Designing a nanobody against the flagellar protein FliS

The nanobody covers a largely helical surface of FliS from Brockia lithotrophica, where leucine, methionine and aromatic side chains lie among several glutamates. All structures and binding outcomes described here come from computation rather than measurement.

Target sequence: MAVGEPEYPRAAAQAYEVQRVYSAPPEELVLLLYEAGARHGRRAIAALERRNFEEAHLRIVKMQDVLDSLLAGLREDLPLGRELAALYRFYKDHLVAANVRKDPVRVREAVEFFEEMAATWREAVRRARSAQGAAAERSV

Starting nanobody: QVQLVESGGGLVRTGGSLRLSCAASGSILRRSIVKWYRQAPGLQREWIATIEPSGTTDYASSVEGRFTGSRENEETVYLYLNNLEPEDTAVYYCEVIHPRILQSYWGQGTQVTVSS

Predicted starting complex, target first:
């Protein structure tokens, strides 16, 4: 049996899809949203450590708003879009629970998600632009 | 680094049951989408199930009603295979969708053989 393992590097496949998965905001705005989510989360954790529950509440709500913004522009008719939507909805519910419980561990998990997505998305956008530049050079 | 291991395959008779496991170190599966695929000899890999972090599941029509995905702990996602038929003979793979591993991981697969 010739078993061709159809293993695709996930990031390489998603680099092509990154340019298509959002219909409205440019790829750079998606990165800024991930970074803003992480920043609000770090400040929420600091506020929780100081027992400033009013500030923590507001920062956690801003993290949820970031996820709503990410969902609003997402093309869920594409496989990557459906996957991202499932992750965004999970973390939105996760943050609701974190806010109710004033739970810095759940907030930290969401910060890690935003930071990992920012890094992954930055690399995917860079690869998509390199491929796009190569295609444009072939056009005459 | 996440290591992803499928297990629980084996030889069963028609009508039998197996429980497959998809395991990863740490709590990474709790926050991940897990997809199950199978590949029979000479065929393309076929999606069969998705288990979202929330516990929401979706199944291919070929297995719906017979297979059940479950999240029972933070390190393992299960696929219960019931009422197995010879056509279910395949290598079963899990794929984990998480930002940290978006670039890397299928497991090595676990063989399921269903005899008449």
């Amino acid at each position: 049996m010739a078993v061709g393992e159809p293993e695709y590097p996930r990031a390489a496949a998603q680099a092509y899809e990154v340019q298509r998965v959002y219909s409205a905001p440019p790829e750079e705005l998606v990165l800024l949203l991930y970074e803003a989510g992480a920043r609000h989360g770090r400040r929420a954790i600091a506020a929780l450590e100081r027992r400033n529950f009013e500030e923590a509440h507001l920062r956690i709500v801003k993290m949820q708003d970031v996820l709503d913004s990410l969902l609003a522009g997402l093309r869920e008719d594409l496989p990557l879009g459906r996957e991202l939507a499932a992750l965004y909805r999970f973390y939105k519910d996760h943050l609701v629970a974190a806010n109710v419980r004033k739970d810095p561990v759940r907030v930290r998990e969401a910060v890690e998600f935003f930071e990992e997505m920012a890094a992954t998305w930055r690399e995917a956008v860079r690869r998509a632009r390199s491929a796009q530049g190569a295609a444009a050079e072939r056009s005459v | 680094q996440v290591q992803l291991v499928e297990s629980g395959g084996g030889l069963v008779r028609t009508g039998g049951s197996l429980r497959l496991s998809c395991a990863a170190s740490g709590s990474i599966l709790r926050r991940s989408i897990v997809k199950w695929y199978r590949q029979a000899p000479g065929l393309q890999r076929e999606w069969i199930a998705t288990i979202e972090p929330s516990g929401t599941t979706d199944y291919a029509s070929s297995v719906e009603g017979r297979f059940t995905g479950s999240r029972e702990n933070e390190e393992t996602v299960y696929l219960y295979l019931n009422n197995l038929e010879p056509e279910d003979t395949a290598v079963y793979y899990c794929e984990v969708i998480h930002p940290r591993i978006l670039q890397s991981y299928w497991g090595q697969g676990t063989q399921v053989t269903v005899s008449s």

Numbering runs sequentially along each chain and follows no antibody scheme. In the binder's first loop, CDR1, Arg30, Arg31 and Lys35 form salt bridges with target Glu109, Glu112 and Glu83, respectively. CDR2 rests on target Ala86 and Phe90, while CDR3 reaches target Phe113, Glu116, Met117 and Thr120. Each design is made from and compared with the incumbent, the best design so far, which is initially the starting nanobody.

Design 1. The change p.Arg30Tyr leaves predicted affinity about the same. In CDR1, a salt bridge with target Glu109 gives way to a hydrogen bond and packing against that same residue, apparently an even exchange. The starting nanobody remains the incumbent.

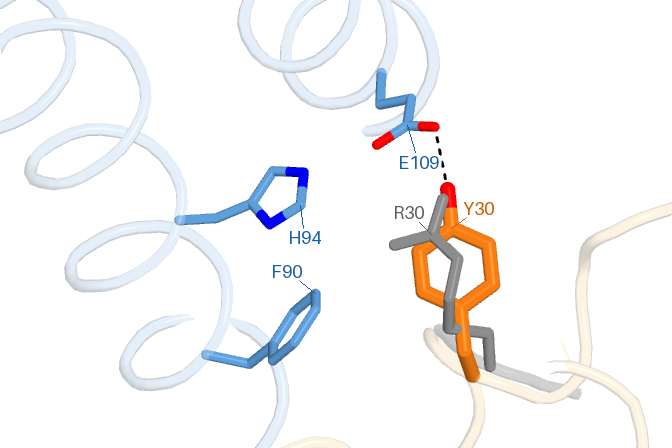
The change p.Arg30Tyr, with the old side chain gray, the new one orange, and target Phe90, His94 and Glu109 blue. In every panel, a dashed line is a polar contact in that particular model; the text goes by what most predictions agree on, which may be fewer bonds.

Design 2. With p.Pro99Arg, predicted affinity decreases. This CDR3 proline lies against target Phe113, Glu116 and Met117, and its backbone hydrogen-bonds to target Thr120. The variant cannot be placed reliably, but a long, charged side chain may fit poorly on this partly hydrophobic patch. Proline stays.

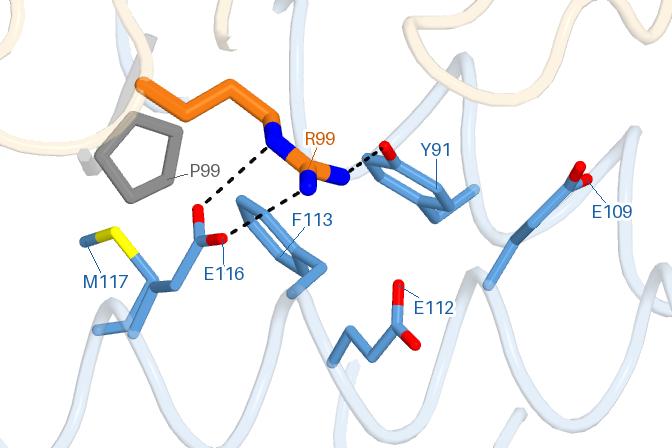
The change p.Pro99Arg near target Phe113, Glu116 and Met117.

Design 3. The change p.Arg100Tyr is predicted to destabilize the complex and is dropped. The original CDR3 arginine rests against target Glu116. A flexible, positive side chain may suit that acidic neighbor better than a ring, although the variant's binding geometry is uncertain.

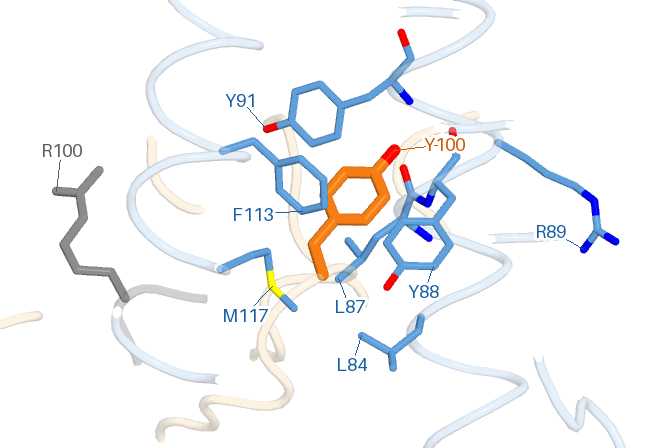
The p.Arg100Tyr variant overlaid on the earlier pose, with target Leu87, Tyr91 and Phe113.

Design 4. With p.Ser54Asn, predicted affinity increases, and this design becomes the incumbent. Both CDR2 side chains only graze target Phe90, so local contacts do not explain the gain. The nanobody shifts, however: its His98 gains a hydrogen bond to target Tyr91 and replaces binder Pro99 against target Phe113, while binder Ile101 replaces Ile97 against target Glu83.

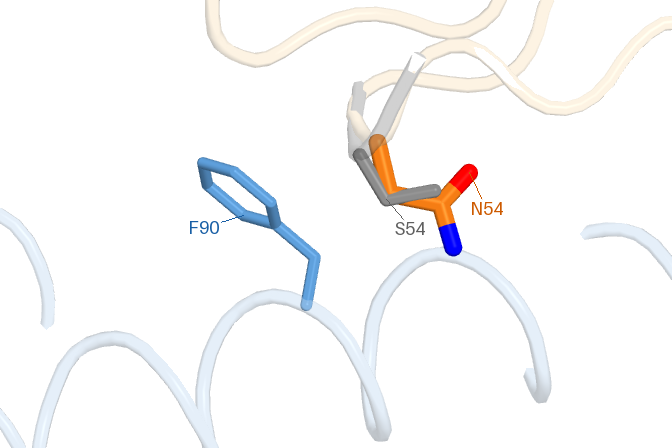
The change p.Ser54Asn beside target Phe90.

Design 5. The p.Ile101Leu/p.Leu102Phe design is predicted to bind worse and is set aside. In CDR3, Ile101 nestles against target Leu80, Glu83, Leu84 and Met117, whereas leucine finds no lasting contact. Binder Phe102 keeps target Leu80 and Thr120 but loses Gln14 and Val18. Side-chain shape at 101 may matter, though neither change is isolated.

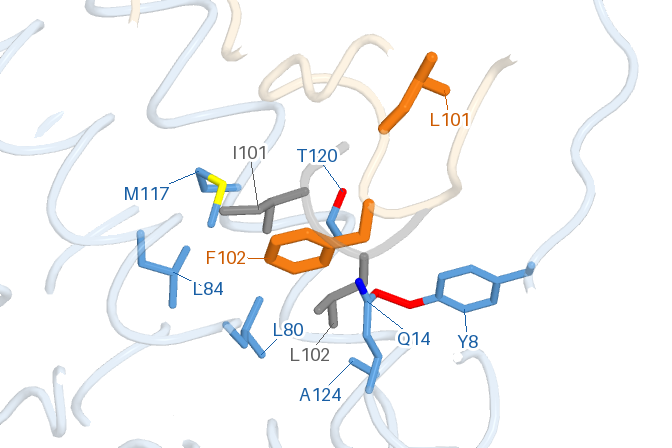
The changes p.Ile101Leu/p.Leu102Phe near target Leu80, Leu84, Met117 and Thr120.

Design 6. Predicted affinity decreases sharply with p.Leu102Thr. The incumbent's leucine spans target Gln14, Val18, Leu80 and Thr120. No dependable structure emerges for the variant, but threonine is plausibly too short and polar for this site. Leucine is retained.

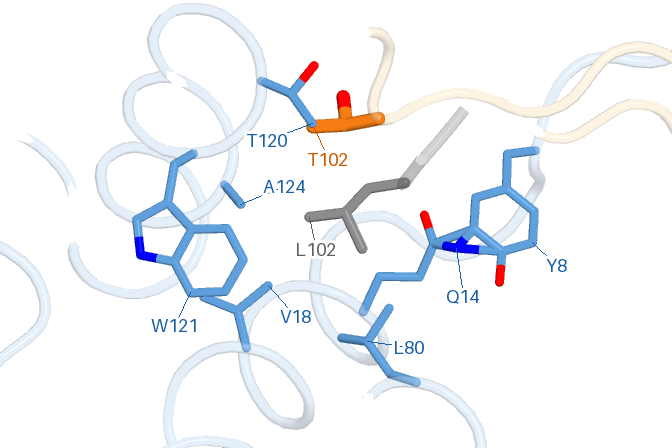
The p.Leu102Thr variant overlaid on the earlier pose, with target Gln14, Val18, Leu80 and Thr120.

Design 7. With p.Arg30Ser/p.Leu102Phe, predicted affinity is essentially unchanged. Binder Ser30 gives up the salt bridge to target Glu109. Binder Phe102 keeps leucine's contacts, reaches target Trp121 and Ala124, and adds a backbone hydrogen bond to target Gln14. A loss and a gain may cancel, and the incumbent stands.

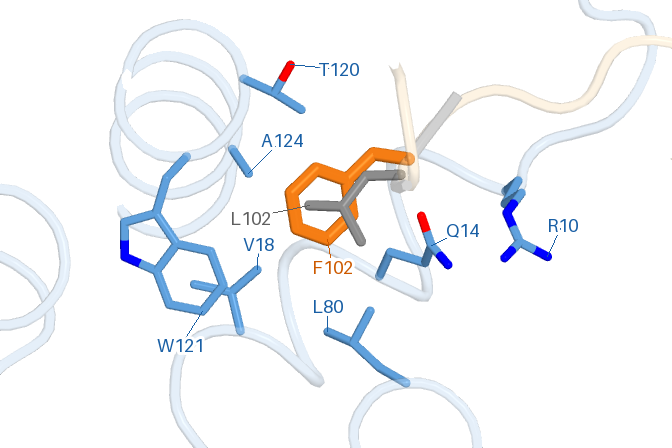
The change p.Leu102Phe among target Gln14, Val18, Trp121 and Ala124.

Design 8. The change p.His98Ile is predicted to destabilize the complex greatly. This CDR3 histidine hydrogen-bonds to target Tyr91 and leans on target Phe113. Isoleucine has neither a polar group nor a flat ring, which may explain the loss, though the variant's placement is unresolved. Histidine stays.

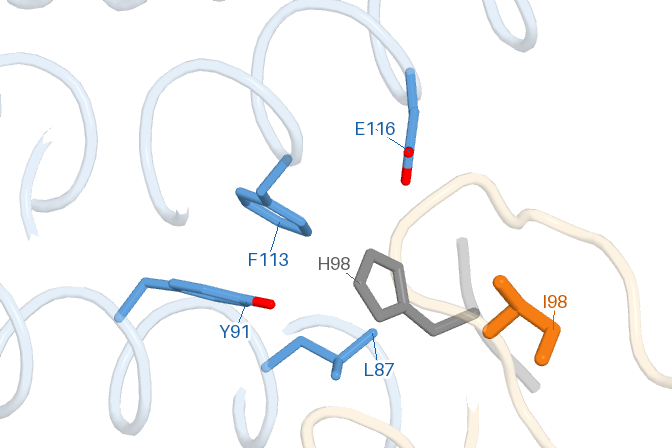
The change p.His98Ile near target Tyr91, Phe113 and Glu116.

Design 9. Predicted affinity decreases with p.Glu95Ile/p.Tyr105Arg, and neither change is kept. Neither CDR3 position contacts the target steadily in the incumbent. Ile95 remains out of contact, but Arg105 presses against target Arg10, suggesting charge repulsion. The nanobody also shifts, and its Arg31 loses packing against target Phe90 and Tyr91.

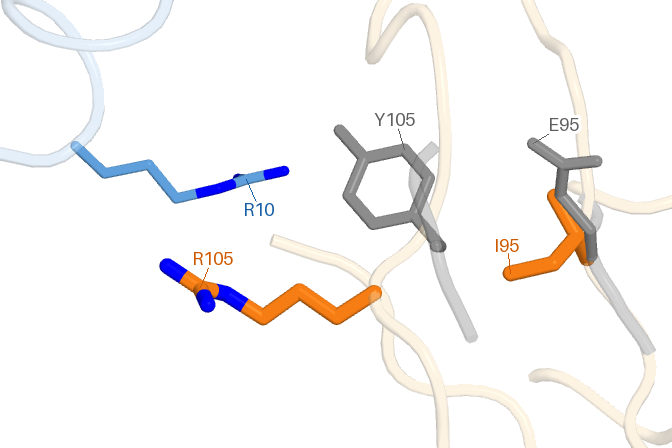
The changes p.Glu95Ile/p.Tyr105Arg near target Arg10, with the old binder overlaid on the new pose.

Design 10. The p.Ile101Asp design is predicted to bind far worse and is discarded. Its orientation is uncertain, but the isoleucine it replaces sits among target Leu80, Glu83, Leu84 and Met117. Aspartate there would probably sacrifice hydrophobic packing and bring two negative charges together.

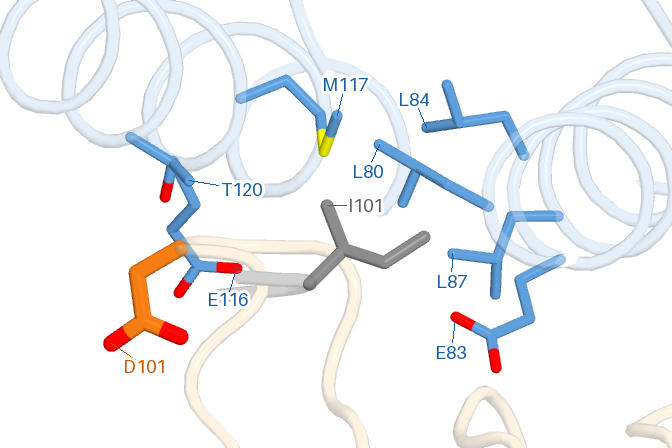
The p.Ile101Asp variant overlaid on the earlier pose, with target Leu80, Glu83, Leu84 and Met117.

Design 11. With p.Asn54Asp, predicted affinity decreases steeply, so asparagine stays. It only brushes target Phe90, and the variant has no reliable placement, so contacts offer no explanation. Added negative charge may be unfavorable near this glutamate-rich surface.

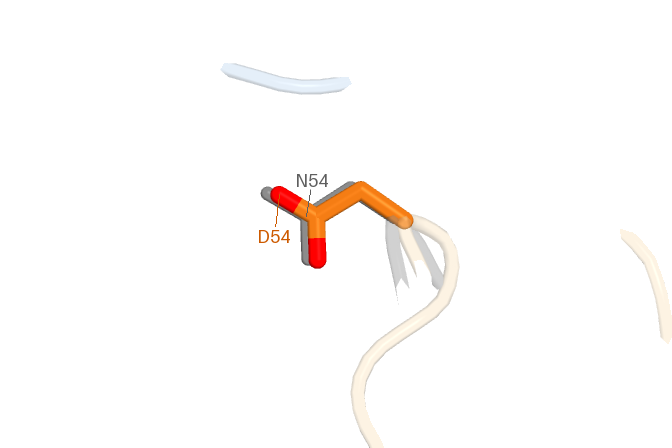
The p.Asn54Asp variant overlaid on the earlier pose, with no target residue close enough to draw.

Design 12. The change p.Leu102Tyr is predicted to destabilize the complex severely and is rejected. Leucine's partners include target Val18 and Leu80, while tyrosine's cannot be assigned with confidence. Because phenylalanine is accommodated in design 7, the hydroxyl group is a likelier cause than the ring.

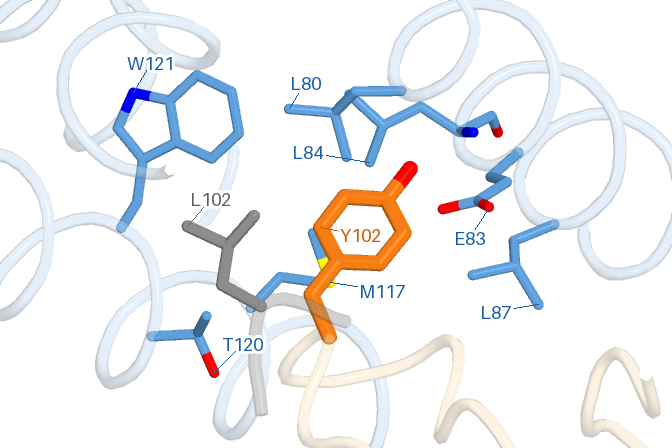
The p.Leu102Tyr variant overlaid on the earlier pose, with target Leu80, Thr120 and Trp121.

Design 13. A large decrease in predicted affinity follows p.Arg31Asn. This CDR1 arginine lies along target Phe90 and Tyr91 while forming a salt bridge with target Glu112. The variant's geometry is doubtful, but short, neutral asparagine seems unable to fill both roles. Arginine remains.

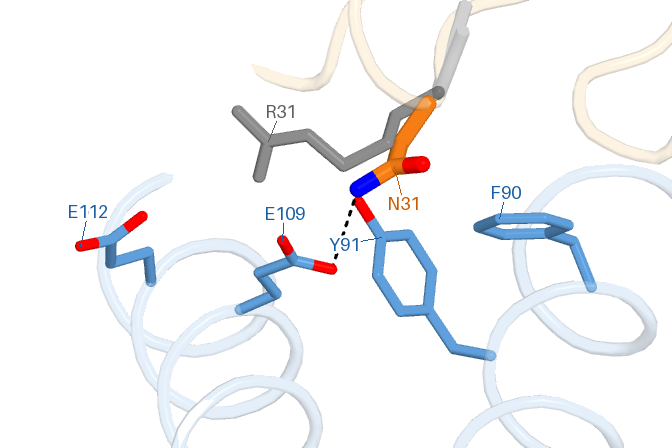
The change p.Arg31Asn near target Phe90, Tyr91 and Glu112.

Design 14. The p.Pro53Tyr design is predicted to bind much worse. The compact CDR2 proline sits against target Phe90. Tyrosine might crowd that contact or alter the loop's shape, and without a trustworthy model the two cannot be distinguished. Proline is kept.

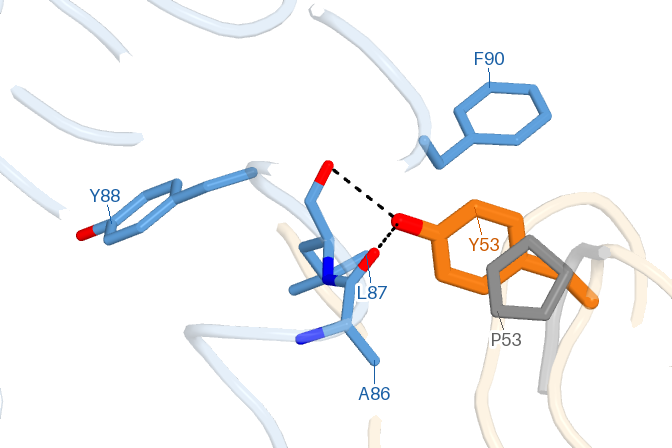
The change p.Pro53Tyr near target Ala86, Leu87 and Phe90.

Design 15. With p.Gln103Phe, predicted affinity decreases greatly. The CDR3 glutamine merely skims target Glu7 and Tyr8, whereas phenylalanine meets target Gln14, Val18, Thr120 and Ala124, largely the site used by binder Leu102. The nanobody shifts, and its His98 loses target Tyr91 and Phe113. The new packing apparently comes at the expense of established contacts, and the incumbent stands.

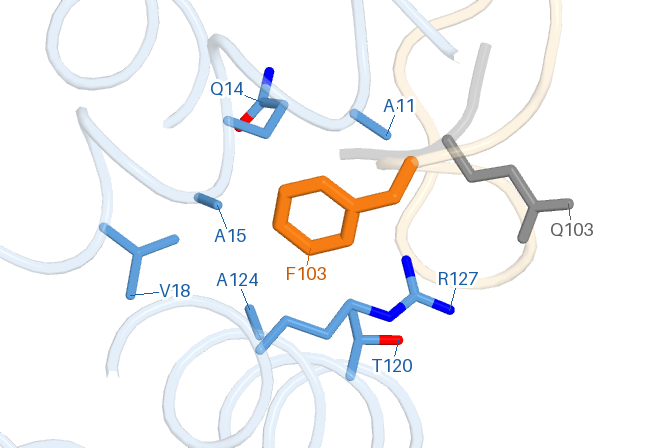
The change p.Gln103Phe among target Gln14, Val18, Thr120 and Ala124.

Design 16. The pair p.Ile33Met/p.Asn54Asp is predicted to destabilize the complex strongly and is dropped. In the incumbent, Ile33 of CDR1 fits against target Glu83, Ala86 and Leu87, but the variant cannot be positioned with confidence. Since p.Asn54Asp alone causes a large loss, methionine's effect remains unknown.

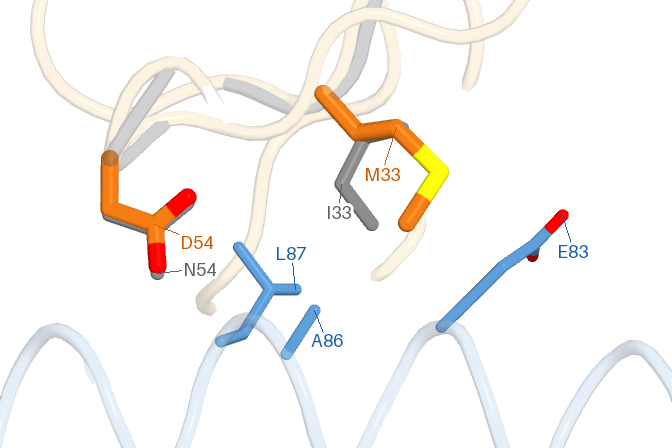
The p.Ile33Met/p.Asn54Asp variant overlaid on the earlier pose, with target Glu83, Ala86 and Leu87.

Design 17. The p.Arg30His design is predicted to bind better and becomes the incumbent, retaining Asn54. A hydrogen bond replaces the salt bridge to target Glu109. Tyrosine makes such a bond without benefit in design 1, so that bond alone is an unlikely explanation. Rearrangement in CDR3 may contribute: binder His98 switches its hydrogen bond from target Tyr91 to Glu116, and binder Pro99 returns to target Phe113.

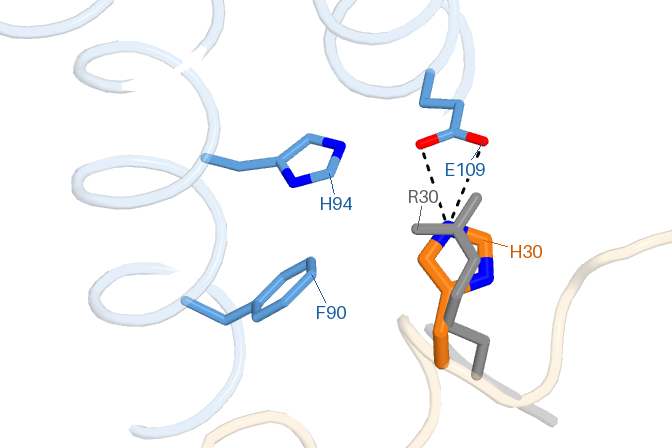
The change p.Arg30His near target Phe90, His94 and Glu109.

Design 18. With p.Pro99Gly/p.Leu102Phe, predicted affinity increases greatly, and both changes are kept. Binder Gly99 trades proline's packing against target Phe113 for backbone hydrogen bonds to target Glu116 and Thr120. The incumbent's Leu102 contacts target Gln14 and Thr120; phenylalanine also covers target Glu17, Val18 and Leu80 and forms a backbone-to-backbone hydrogen bond with target Ala11. Glycine's flexibility and free amide hydrogen may help the loop seat the ring, but the gain belongs to the pair.

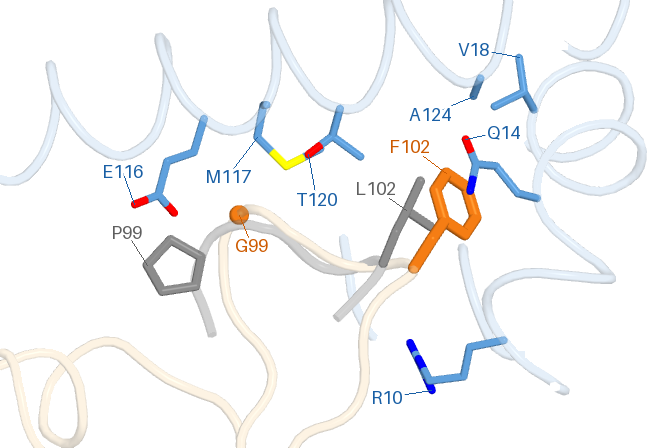
The changes p.Pro99Gly/p.Leu102Phe near target Gln14, Val18, Glu116 and Thr120.

The best design overall is design 18, p.Arg30His/p.Ser54Asn/p.Pro99Gly/p.Leu102Phe. It is predicted to bind far better than the starting nanobody, and its interface is modelled with confidence.

Final sequence: QVQLVESGGGLVRTGGSLRLSCAASGSILHRSIVKWYRQAPGLQREWIATIEPNGTTDYASSVEGRFTGSRENEETVYLYLNNLEPEDTAVYYCEVIHGRIFQSYWGQGTQVTVSS

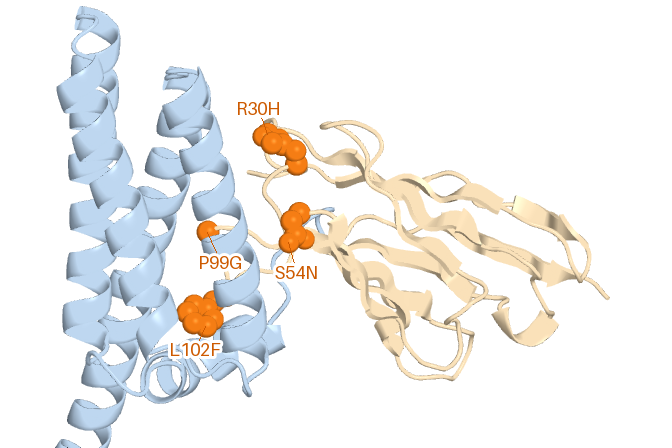
The final complex, with FliS pale blue, the nanobody pale orange, and side chains that differ from the start as orange spheres.

Against this surface, the predictions favor a CDR3 that combines hydrophobic packing with hydrogen bonds. Binder Ile101 covers target Leu80 and Leu84, and binder His98 engages target Tyr91, Phe113 and Glu116. Position 102 needs a sizable nonpolar side chain against target Val18 and Leu80, with phenylalanine doing best when paired with Gly99. In the other loops, the predictions favor long, positive Arg31 reaching target Glu109 and Glu112, compact Pro53 against target Phe90, histidine at 30 and neutral asparagine at 54. Binder Ile33 and Lys35 complete the interface around target Glu83, though neither is tested alone.

The predictions disfavor aspartate at binder positions 54 and 101, threonine or tyrosine at 102, arginine at 99, isoleucine at 98, and the aromatic replacements tried at 53, 100 and 103. Adding positive charge beside target Arg10 may also be costly.